Engineer: The target is a YceI-like domain-containing protein from Flavobacteriales: MIKNLKTVWLATFVLLSSFSIKAQQKYQTREGVIAVIGSHMDSIVTASSNHLSVLINYETAEIGLSLDPTTLHTETDSLNVILINSSLKPVILKGKLNIPYVNTLEHPDQKLNFTAQLSMNKIIKIIYVNGELKHVAGSEIFSSLLTLNFKLQLKDFQIVVPEGWSDEITIQIYQAMLSK

The starting design is a 75-residue minibinder: MPREAIARRLKELYEANGGRLSFSRAIRLLQEDPEFRRKFRRLEREYGDEAFQFVAYFVIYGPDSPSEFEFRRPV

Computed backbone of the complex, before any changes:
């Protein structure tokens, strides 16, 4: 029956269209590792999470980061209680890398230096971000390793800094293994 | 040389902690020894945030990989 041929053709088209959607040039992780580096009374205090979400569009060089601060952990139980109760979520960074596209043919190391919008505590600020994209050889799953770093001032986001703590914190992203 | 001294210390800490060393634990343990606290602060003064990237590189690639990390020139 001719109607059965139309149904098969439509199902084939839907399957092919689904395959085309998977060919998008977006690479991501939900298990990126981020360190938040602060200072208390001349001592370095760090928090880290392995739940950083990263998305890069390789065609446009657009980047997005998202962190839930309640996933941050420290070596100090009292700070962990504060972080679990944090009301700062979500923390979002959006920007465009200082390269026209991510090169997947020659796999060069691509140094990054760009401005981005950081949204935290319902406040948006422009920050300078440094980093690098490195090719991950020998993996069928992961395409690249992203490292990023930048500084921010908590007062710029209207976050109260307790006595003895420095207002400046350093952010280091060091294990964002990106895949399709 | 602060870089080499810190790499050796990180390897010692890695081994003492059962072959596991997170970034936050590495930074805390380095600071607990006044000698290595001073050496790390000297590295930080010279290279800025790349001192932290050096420790992160160790955590990612393990004790045999720190020799492959190259500091960028100071700004």
């Amino acid at each position: 029956m001719i109607k059965n041929l139309k149904t098969v053709w439509l199902a084939t088209f839907v399957l092919l269209s689904s395959f085309s959607i998977k060919a998008q040039q977006k690479y991501q992780t939900r298990e990126g590792v981020i360190a938040v580096i602060g200072s208390h009374m001349d001592s370095i205090v760090t928090a880290s999470s392995n739940h950083l979400s990263v998305l890069i569009n390789y065609e446009t060089a657009e980047i997005g980061l998202s962190l839930d601060p309640t996933t941050l952990h420290t070596e100090t139980d009292s700070l962990n209680v504060i972080l679990i109760n944090s009301s700062l979520k979500p923390v979002i960074l959006k920007g465009k890398l200082n390269i026209p596209y991510v090169n997947t043919l020659e796999h060069p190391d691509q140094k990054l230096n760009f401005t981005a919008q950081l949204s935290m505590n319902k406040i948006i600020k422009i920050i300078y971000v440094n980093g690098e994209l490195k090719h991950v050889a020998g993996s069928e799953i992961f395409s690249s390793l992203l490292t990023l770093n930048f500084k921010l001032q908590l007062k710029d986001f209207q976050i109260v800094v307790p006595e003895g703590w420095s207002d400046e914190i350093t952010i280091q992203i060091y294990q964002a293994m990106l895949s399709k | 040389m602060p870089r080499e001294a810190i790499a050796r210390r990180l390897k010692e800490l890695y081994e003492a902690n059962g072959g596991r060393l997170s970034f936050s634990r590495a930074i805390r343990l380095l600071q607990e020894d006044p000698e290595f606290r001073r050496k790390f602060r000297r590295l930080e003064r010279e290279y800025g945030d790349e001192a932290f990237q050096f420790v992160a590189y160790f955590v990612i690639y393990g004790p045999d990989s720190p020799s492959e990390f190259e500091f960028r020139r100071p700004v």

How does it sit?

Analyst: The structures and binding effects, however plausible, are all computed rather than measured. Binder helices 2, 3 and 4 lie against the target's strands. Binder Phe23, Ile27, Phe40 and Phe52 cover a largely hydrophobic patch around target Ile37 and Ile44, while salt bridges reach target Glu75 and Lys151. This design is our first template.

Engineer: Binder Ala56, in helix 4, rests on target Tyr174. How would you characterise Ala56→Arg?

Analyst: Predicted binding improves, and this becomes the template. Arginine keeps the tyrosine contact and hydrogen-bonds to target Gln172. Its reach probably outweighs contacts lost by binder Phe23 and Gln53.

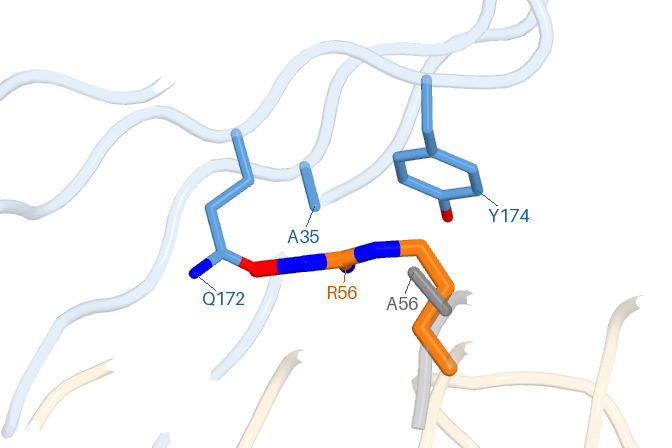
Ala56→Arg beside target Gln172 and Tyr174, with the old side chain gray, the new one orange and target residues blue. These views use one predicted model apiece and draw its polar contacts as dashes; the description keeps to bonds found in a majority of the models.

Engineer: Binder Asp49, in helix 4, forms a salt bridge with target Lys151. True or false: Asp49→Asn changes little.

Analyst: False; predicted binding deteriorates. Asparagine touches target Asn149, but the bridge goes, and binder Arg56 loses target Gln172. The negative charge appears useful.

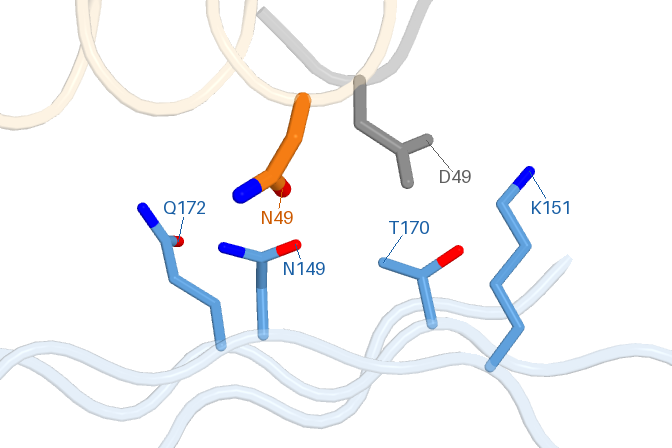
Asp49→Asn near target Asn149 and Lys151.

Engineer: Binder Phe23, in helix 2, contacts target Ala35, Ile37 and Thr46. Would Phe23→Tyr make a poorer binder?

Analyst: Yes, a far poorer one is predicted, with no reliable placement on the target. The added hydroxyl may be hard to bury on this mostly nonpolar surface.

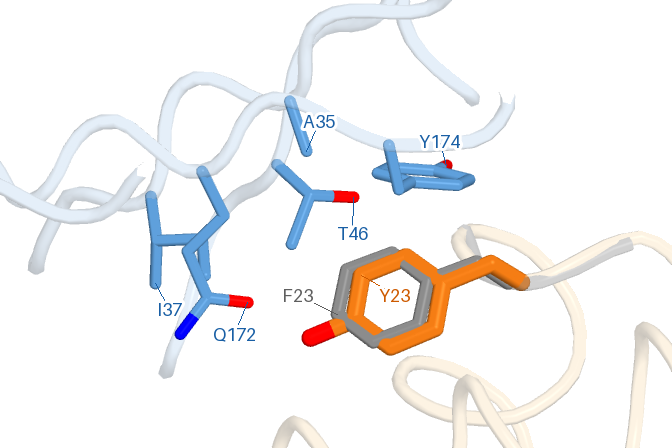
Phe23→Tyr, overlaid on the earlier pose, near target Ala35, Ile37 and Thr46.

Engineer: Binder Ile27, a turn along, lies against target Ile44 and Thr46. Which way does affinity move with Ile27→Leu?

Analyst: Sharply downward in the prediction, and no convincing complex forms. Leucine has the same size but branches differently, so shape seems to matter here.

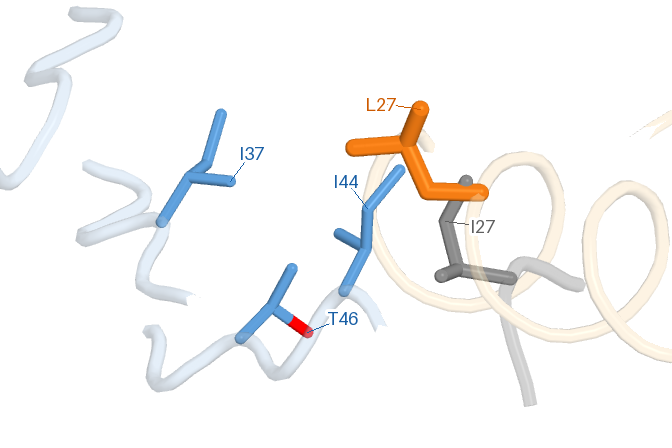
Ile27→Leu beside target Ile37, Ile44 and Thr46.

Engineer: Binder Ser24, in helix 2, hydrogen-bonds to target Thr46. What is the outcome of Ser24→Val?

Analyst: Expected binding is about unchanged, so the template stays. Valine touches target Thr46, Ala47, Ser48, Thr74 and Glu75, and that packing may just offset the lost hydrogen bond.

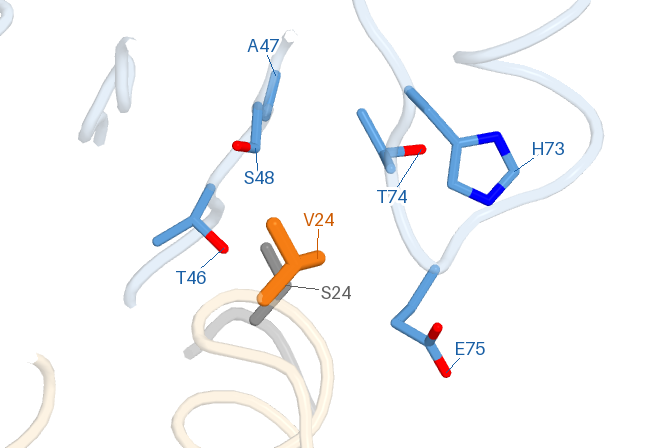
Ser24→Val among target Thr46, Ser48, Thr74 and Glu75.

Engineer: Binder Arg56 contacts target Gln172 and Tyr174. Is it true that Arg56→Phe makes little difference?

Analyst: No, modelled binding weakens. The ring meets target Val33, Ala35 and Tyr174, which apparently does not repay losing the hydrogen bond to Gln172.

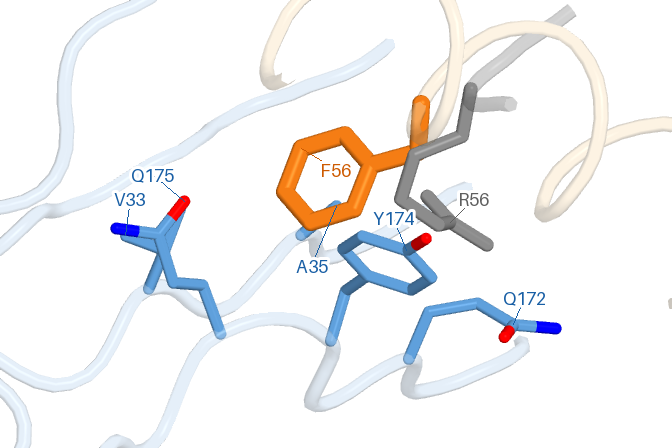
Arg56→Phe near target Val33, Ala35, Gln172 and Tyr174.

Engineer: Suppose we have Phe23→Trp + Arg25→Glu + Arg56→Asn + Ile60→Met. In order, the old residues touch the target's Ile37 patch, Glu75, Gln172 with Tyr174, and Tyr174 with Gln175. Is this candidate poorer?

Analyst: Yes, much poorer by prediction, without a dependable pose. Crowding or charge repulsion could contribute, but this candidate cannot separate the mutations.

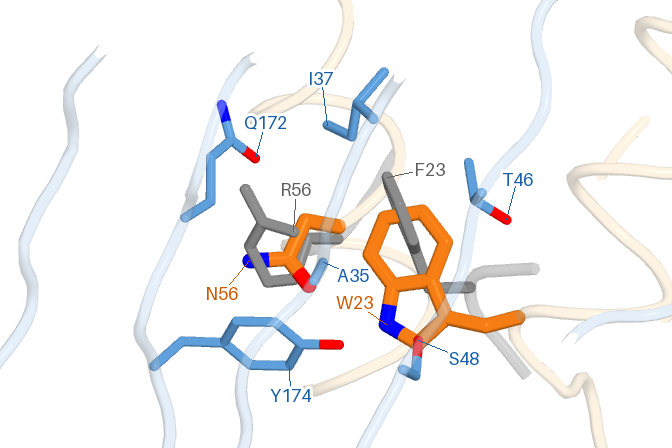
Phe23→Trp + Arg56→Asn, overlaid on the earlier pose, near target Ile37, Gln172 and Tyr174.

Engineer: Binder Arg25, in helix 2, pairs with target Glu75. Where does affinity go with Arg25→Glu alone?

Analyst: Computed affinity falls steeply, and the binding mode becomes uncertain. Attraction presumably turns into repulsion. This could suffice to explain the previous candidate, though it does not clear the other mutations.

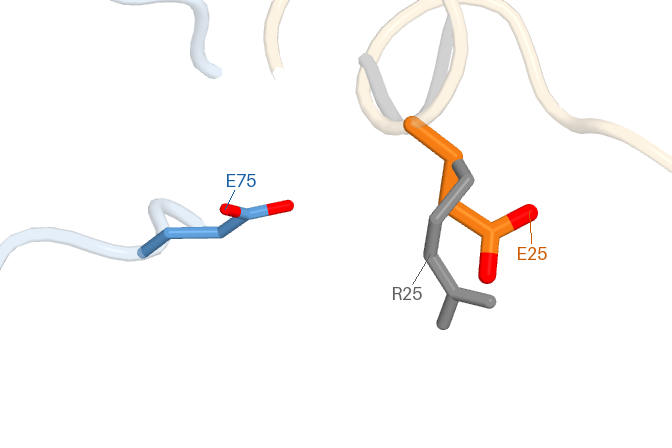
Arg25→Glu beside target Glu75.

Engineer: Binder Arg28, on the same helix, also bridges to target Glu75. How does Arg28→Lys fare?

Analyst: Predicted binding is much the same, and arginine stays. Lysine touches the glutamate without the salt bridge, suggesting this bridge is dispensable, at least while the positive charge remains.

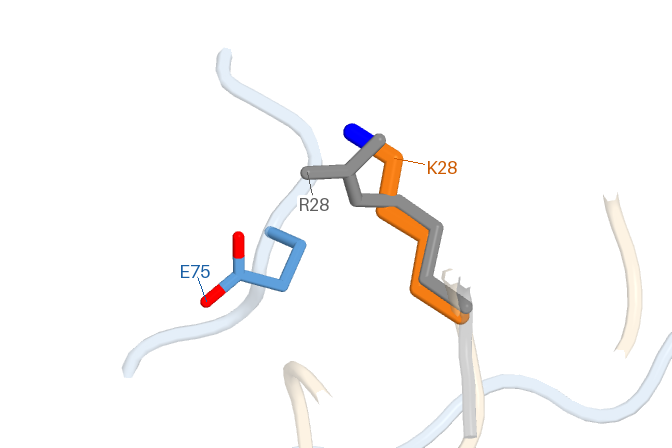
Arg28→Lys beside target Glu75.

Engineer: Binder Phe40, in helix 3, leans on target Ile44. True or false: Phe40→Trp hardly matters.

Analyst: False; expected binding worsens. Tryptophan keeps that contact, but the binder shifts, and its Arg37 and Arg41 lose their hydrogen bonds to the backbone of target Asp42. The larger ring probably forces the move.

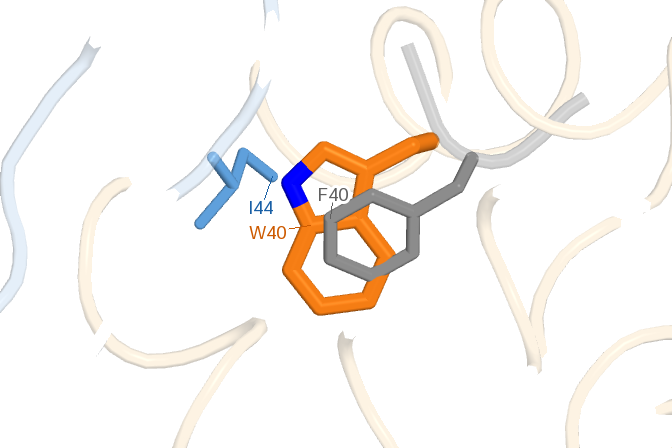
Phe40→Trp beside target Ile44.

Engineer: Binder Arg37, in helix 3, hydrogen-bonds to target Ser43 and the Asp42 backbone. Would Arg37→Lys give a poorer binder?

Analyst: No, a far better one is predicted, and it becomes the template. Lysine keeps both bonds and adds a salt bridge to target Asp42, while binder Gln31 gains contact with target Ser43. The shorter side chain seems to position its charge better.

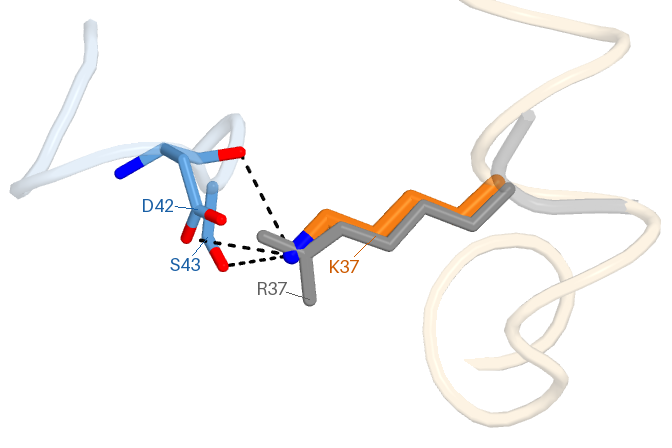
Arg37→Lys beside target Asp42 and Ser43.

Engineer: Next is Arg25→Lys + Lys37→His + Phe52→Leu + Arg56→Tyr. The old residues respectively meet target Glu75, Asp42 with Ser43, Ile37 with Ile44, and Gln172 with Tyr174. Which direction does affinity take?

Analyst: Far downward, as modelled, with no trustworthy pose to inspect. Two salt bridges and some packing are put at risk together, so no single mutation can be blamed.

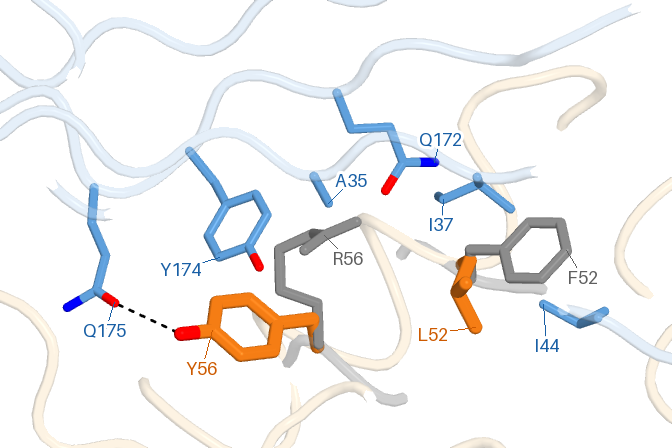
Phe52→Leu + Arg56→Tyr near target Ile37, Ile44, Gln172 and Tyr174.

Engineer: Characterise Glu12→Gln + Ser24→Asn + Glu44→Ile + Val75→Gln. Binder Ser24 now bonds to target Thr46 and Ser48, and binder Glu44 only grazes target Ile44. Binder Glu12 and Val75 make no lasting contact.

Analyst: Predicted binding improves, and all four enter the template. Binder Asn24 keeps both bonds and adds one to the backbone of target His73. The binder's new Ile44 meets the target's Ile44, and neither glutamine engages. Meanwhile binder Phe40 loses target Ile44, and binder Arg56 loses target Gln172. The asparagine and isoleucine are plausible contributors, but neither is isolated.

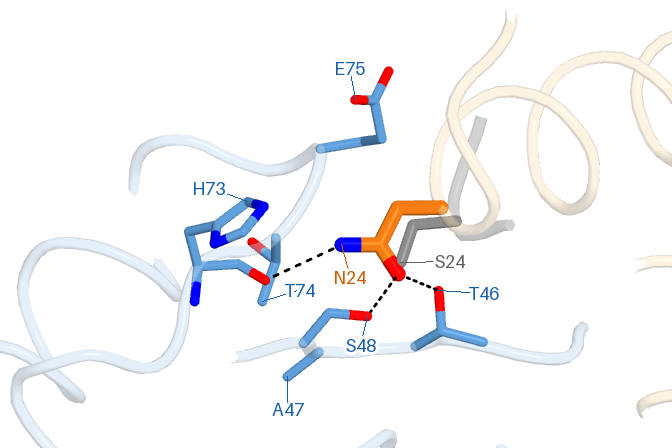
Ser24→Asn among target Thr46, Ser48, His73 and Glu75.

Engineer: Binder Ile27 still sits on target Ile44 and Thr46. True or false: Ile27→Trp has little effect.

Analyst: False; computed binding deteriorates greatly, leaving no credible pose. Together with the leucine result, this suggests a space closely fitted to isoleucine.

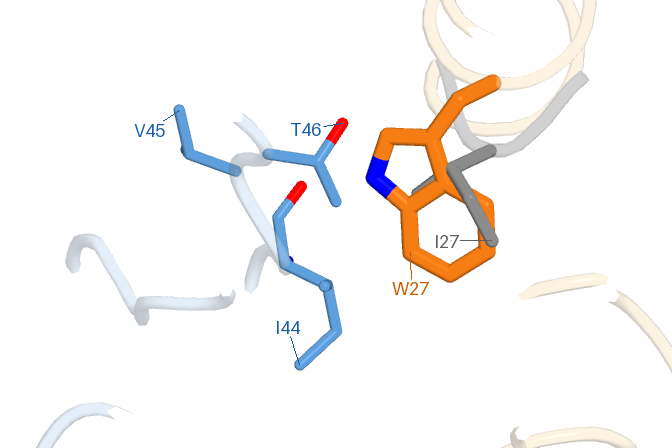
Ile27→Trp, overlaid on the earlier pose, near target Ile44, Val45 and Thr46.

Engineer: Suppose Arg25→Gln + Gln31→Glu + Lys37→His + Arg72→Gln. The old residues respectively engage target Glu75, Ile44, Asp42 with Ser43, and Glu132. Does binding suffer?

Analyst: Yes, heavily, in the prediction. Binder Glu31 retains the hydrogen bond to the backbone of target Ile44, but binder Gln25 and His37 scarcely reach their partners, and the bridges to target Asp42 and Glu132 vanish. A less positive binder probably suits these acidic residues poorly, though each mutation's share is unknown.

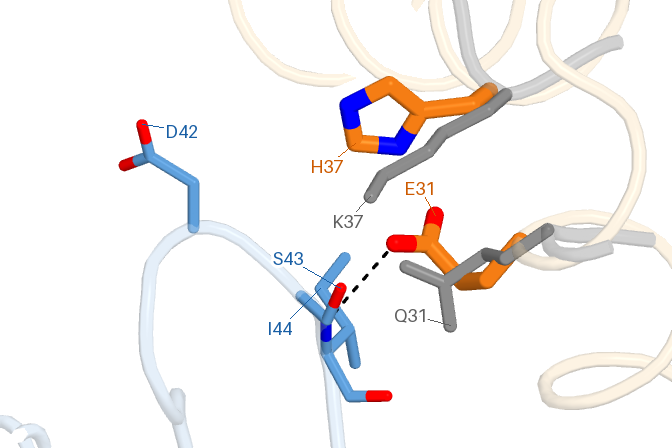
Gln31→Glu + Lys37→His near target Asp42, Ser43 and Ile44.

Engineer: Binder Phe52, in helix 4, covers target Ile37 and Ile44. Which way does Phe52→Leu alone move affinity?

Analyst: Downward, by prediction. Leucine touches both isoleucines, and binder Lys37 loses some packing against target Ser43. The contacts explain little; perhaps leucine fills the space less fully.

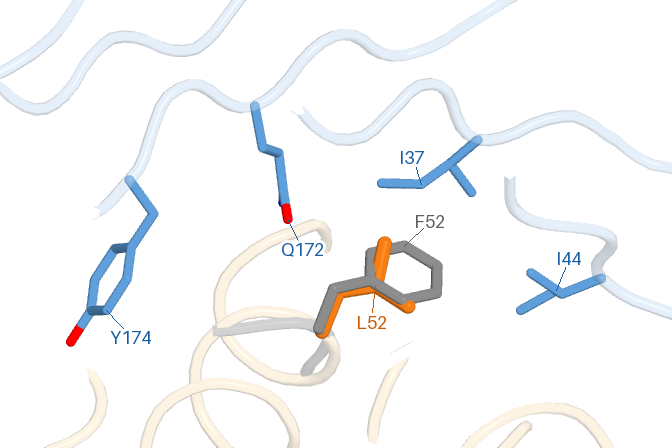
Phe52→Leu beside target Ile37 and Ile44.

Engineer: Binder Arg56 now touches only target Tyr174. What is the outcome of Arg56→Trp?

Analyst: Modelled binding improves, and the mutation is kept. Tryptophan spans target Val33, Ala35 and Tyr174. Among other adjustments, binder Tyr61 gains a hydrogen bond to target Gln175 as binder Ile60 leaves it. Phenylalanine reaches the same three residues yet fares worse, so the broader ring may matter. The templates also differ: here arginine has no bond to target Gln172 left to lose.

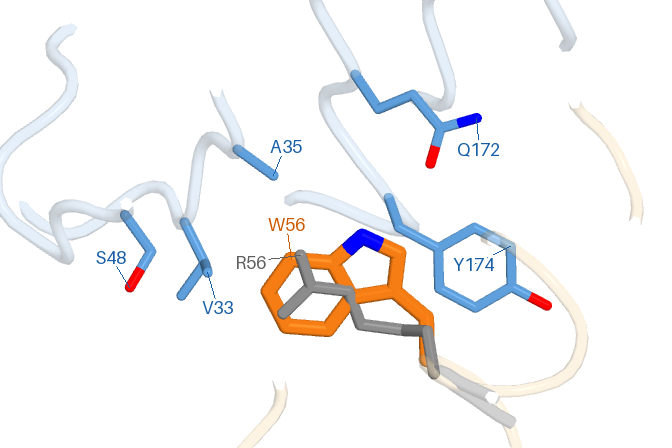
Arg56→Trp near target Val33, Ala35 and Tyr174.

Engineer: Which design is best overall?

Analyst: The one carrying Glu12→Gln + Ser24→Asn + Arg37→Lys + Glu44→Ile + Ala56→Trp + Val75→Gln. It is predicted to bind far better than the start, with a confidently modelled interface.

Its sequence is: MPREAIARRLKQLYEANGGRLSFNRAIRLLQEDPEFKRKFRRLIREYGDEAFQFVWYFVIYGPDSPSEFEFRRPQ

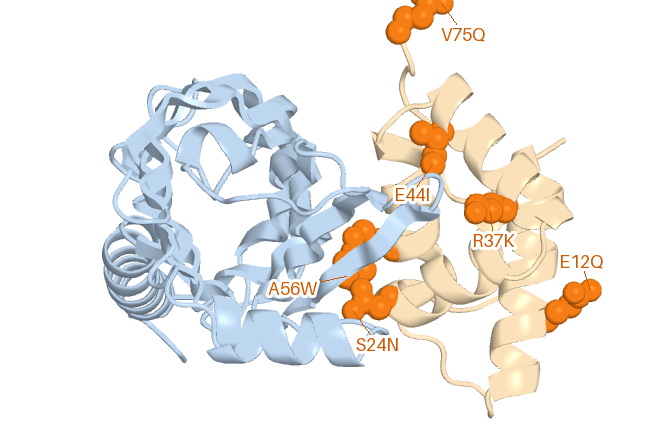
The final complex, with the target pale blue, the binder pale orange and side chains that differ from the start as orange spheres.

Engineer: What does this target want from a binder?

Analyst: The predictions favor a closely fitted hydrophobic centre, with binder Phe23, Ile27, Phe40 and Phe52 over target Ala35, Ile37, Ile44 and Thr46. Beside it, they favor tryptophan at binder position 56, against target Val33 and Tyr174.

Around that centre they favor complementary charges: binder Arg25 for target Glu75, binder Lys37 for target Asp42, and binder Asp49 for target Lys151. Binder position 28 accepts arginine or lysine. Position 24 accepts serine or valine, and asparagine appears there in an improved combination.

They argue against reversing the charge at binder position 25, neutralising 49, adding a hydroxyl at 23, reshaping or enlarging 27, enlarging 40 or shrinking 52. In the centre, even conservative substitutions cost predicted affinity.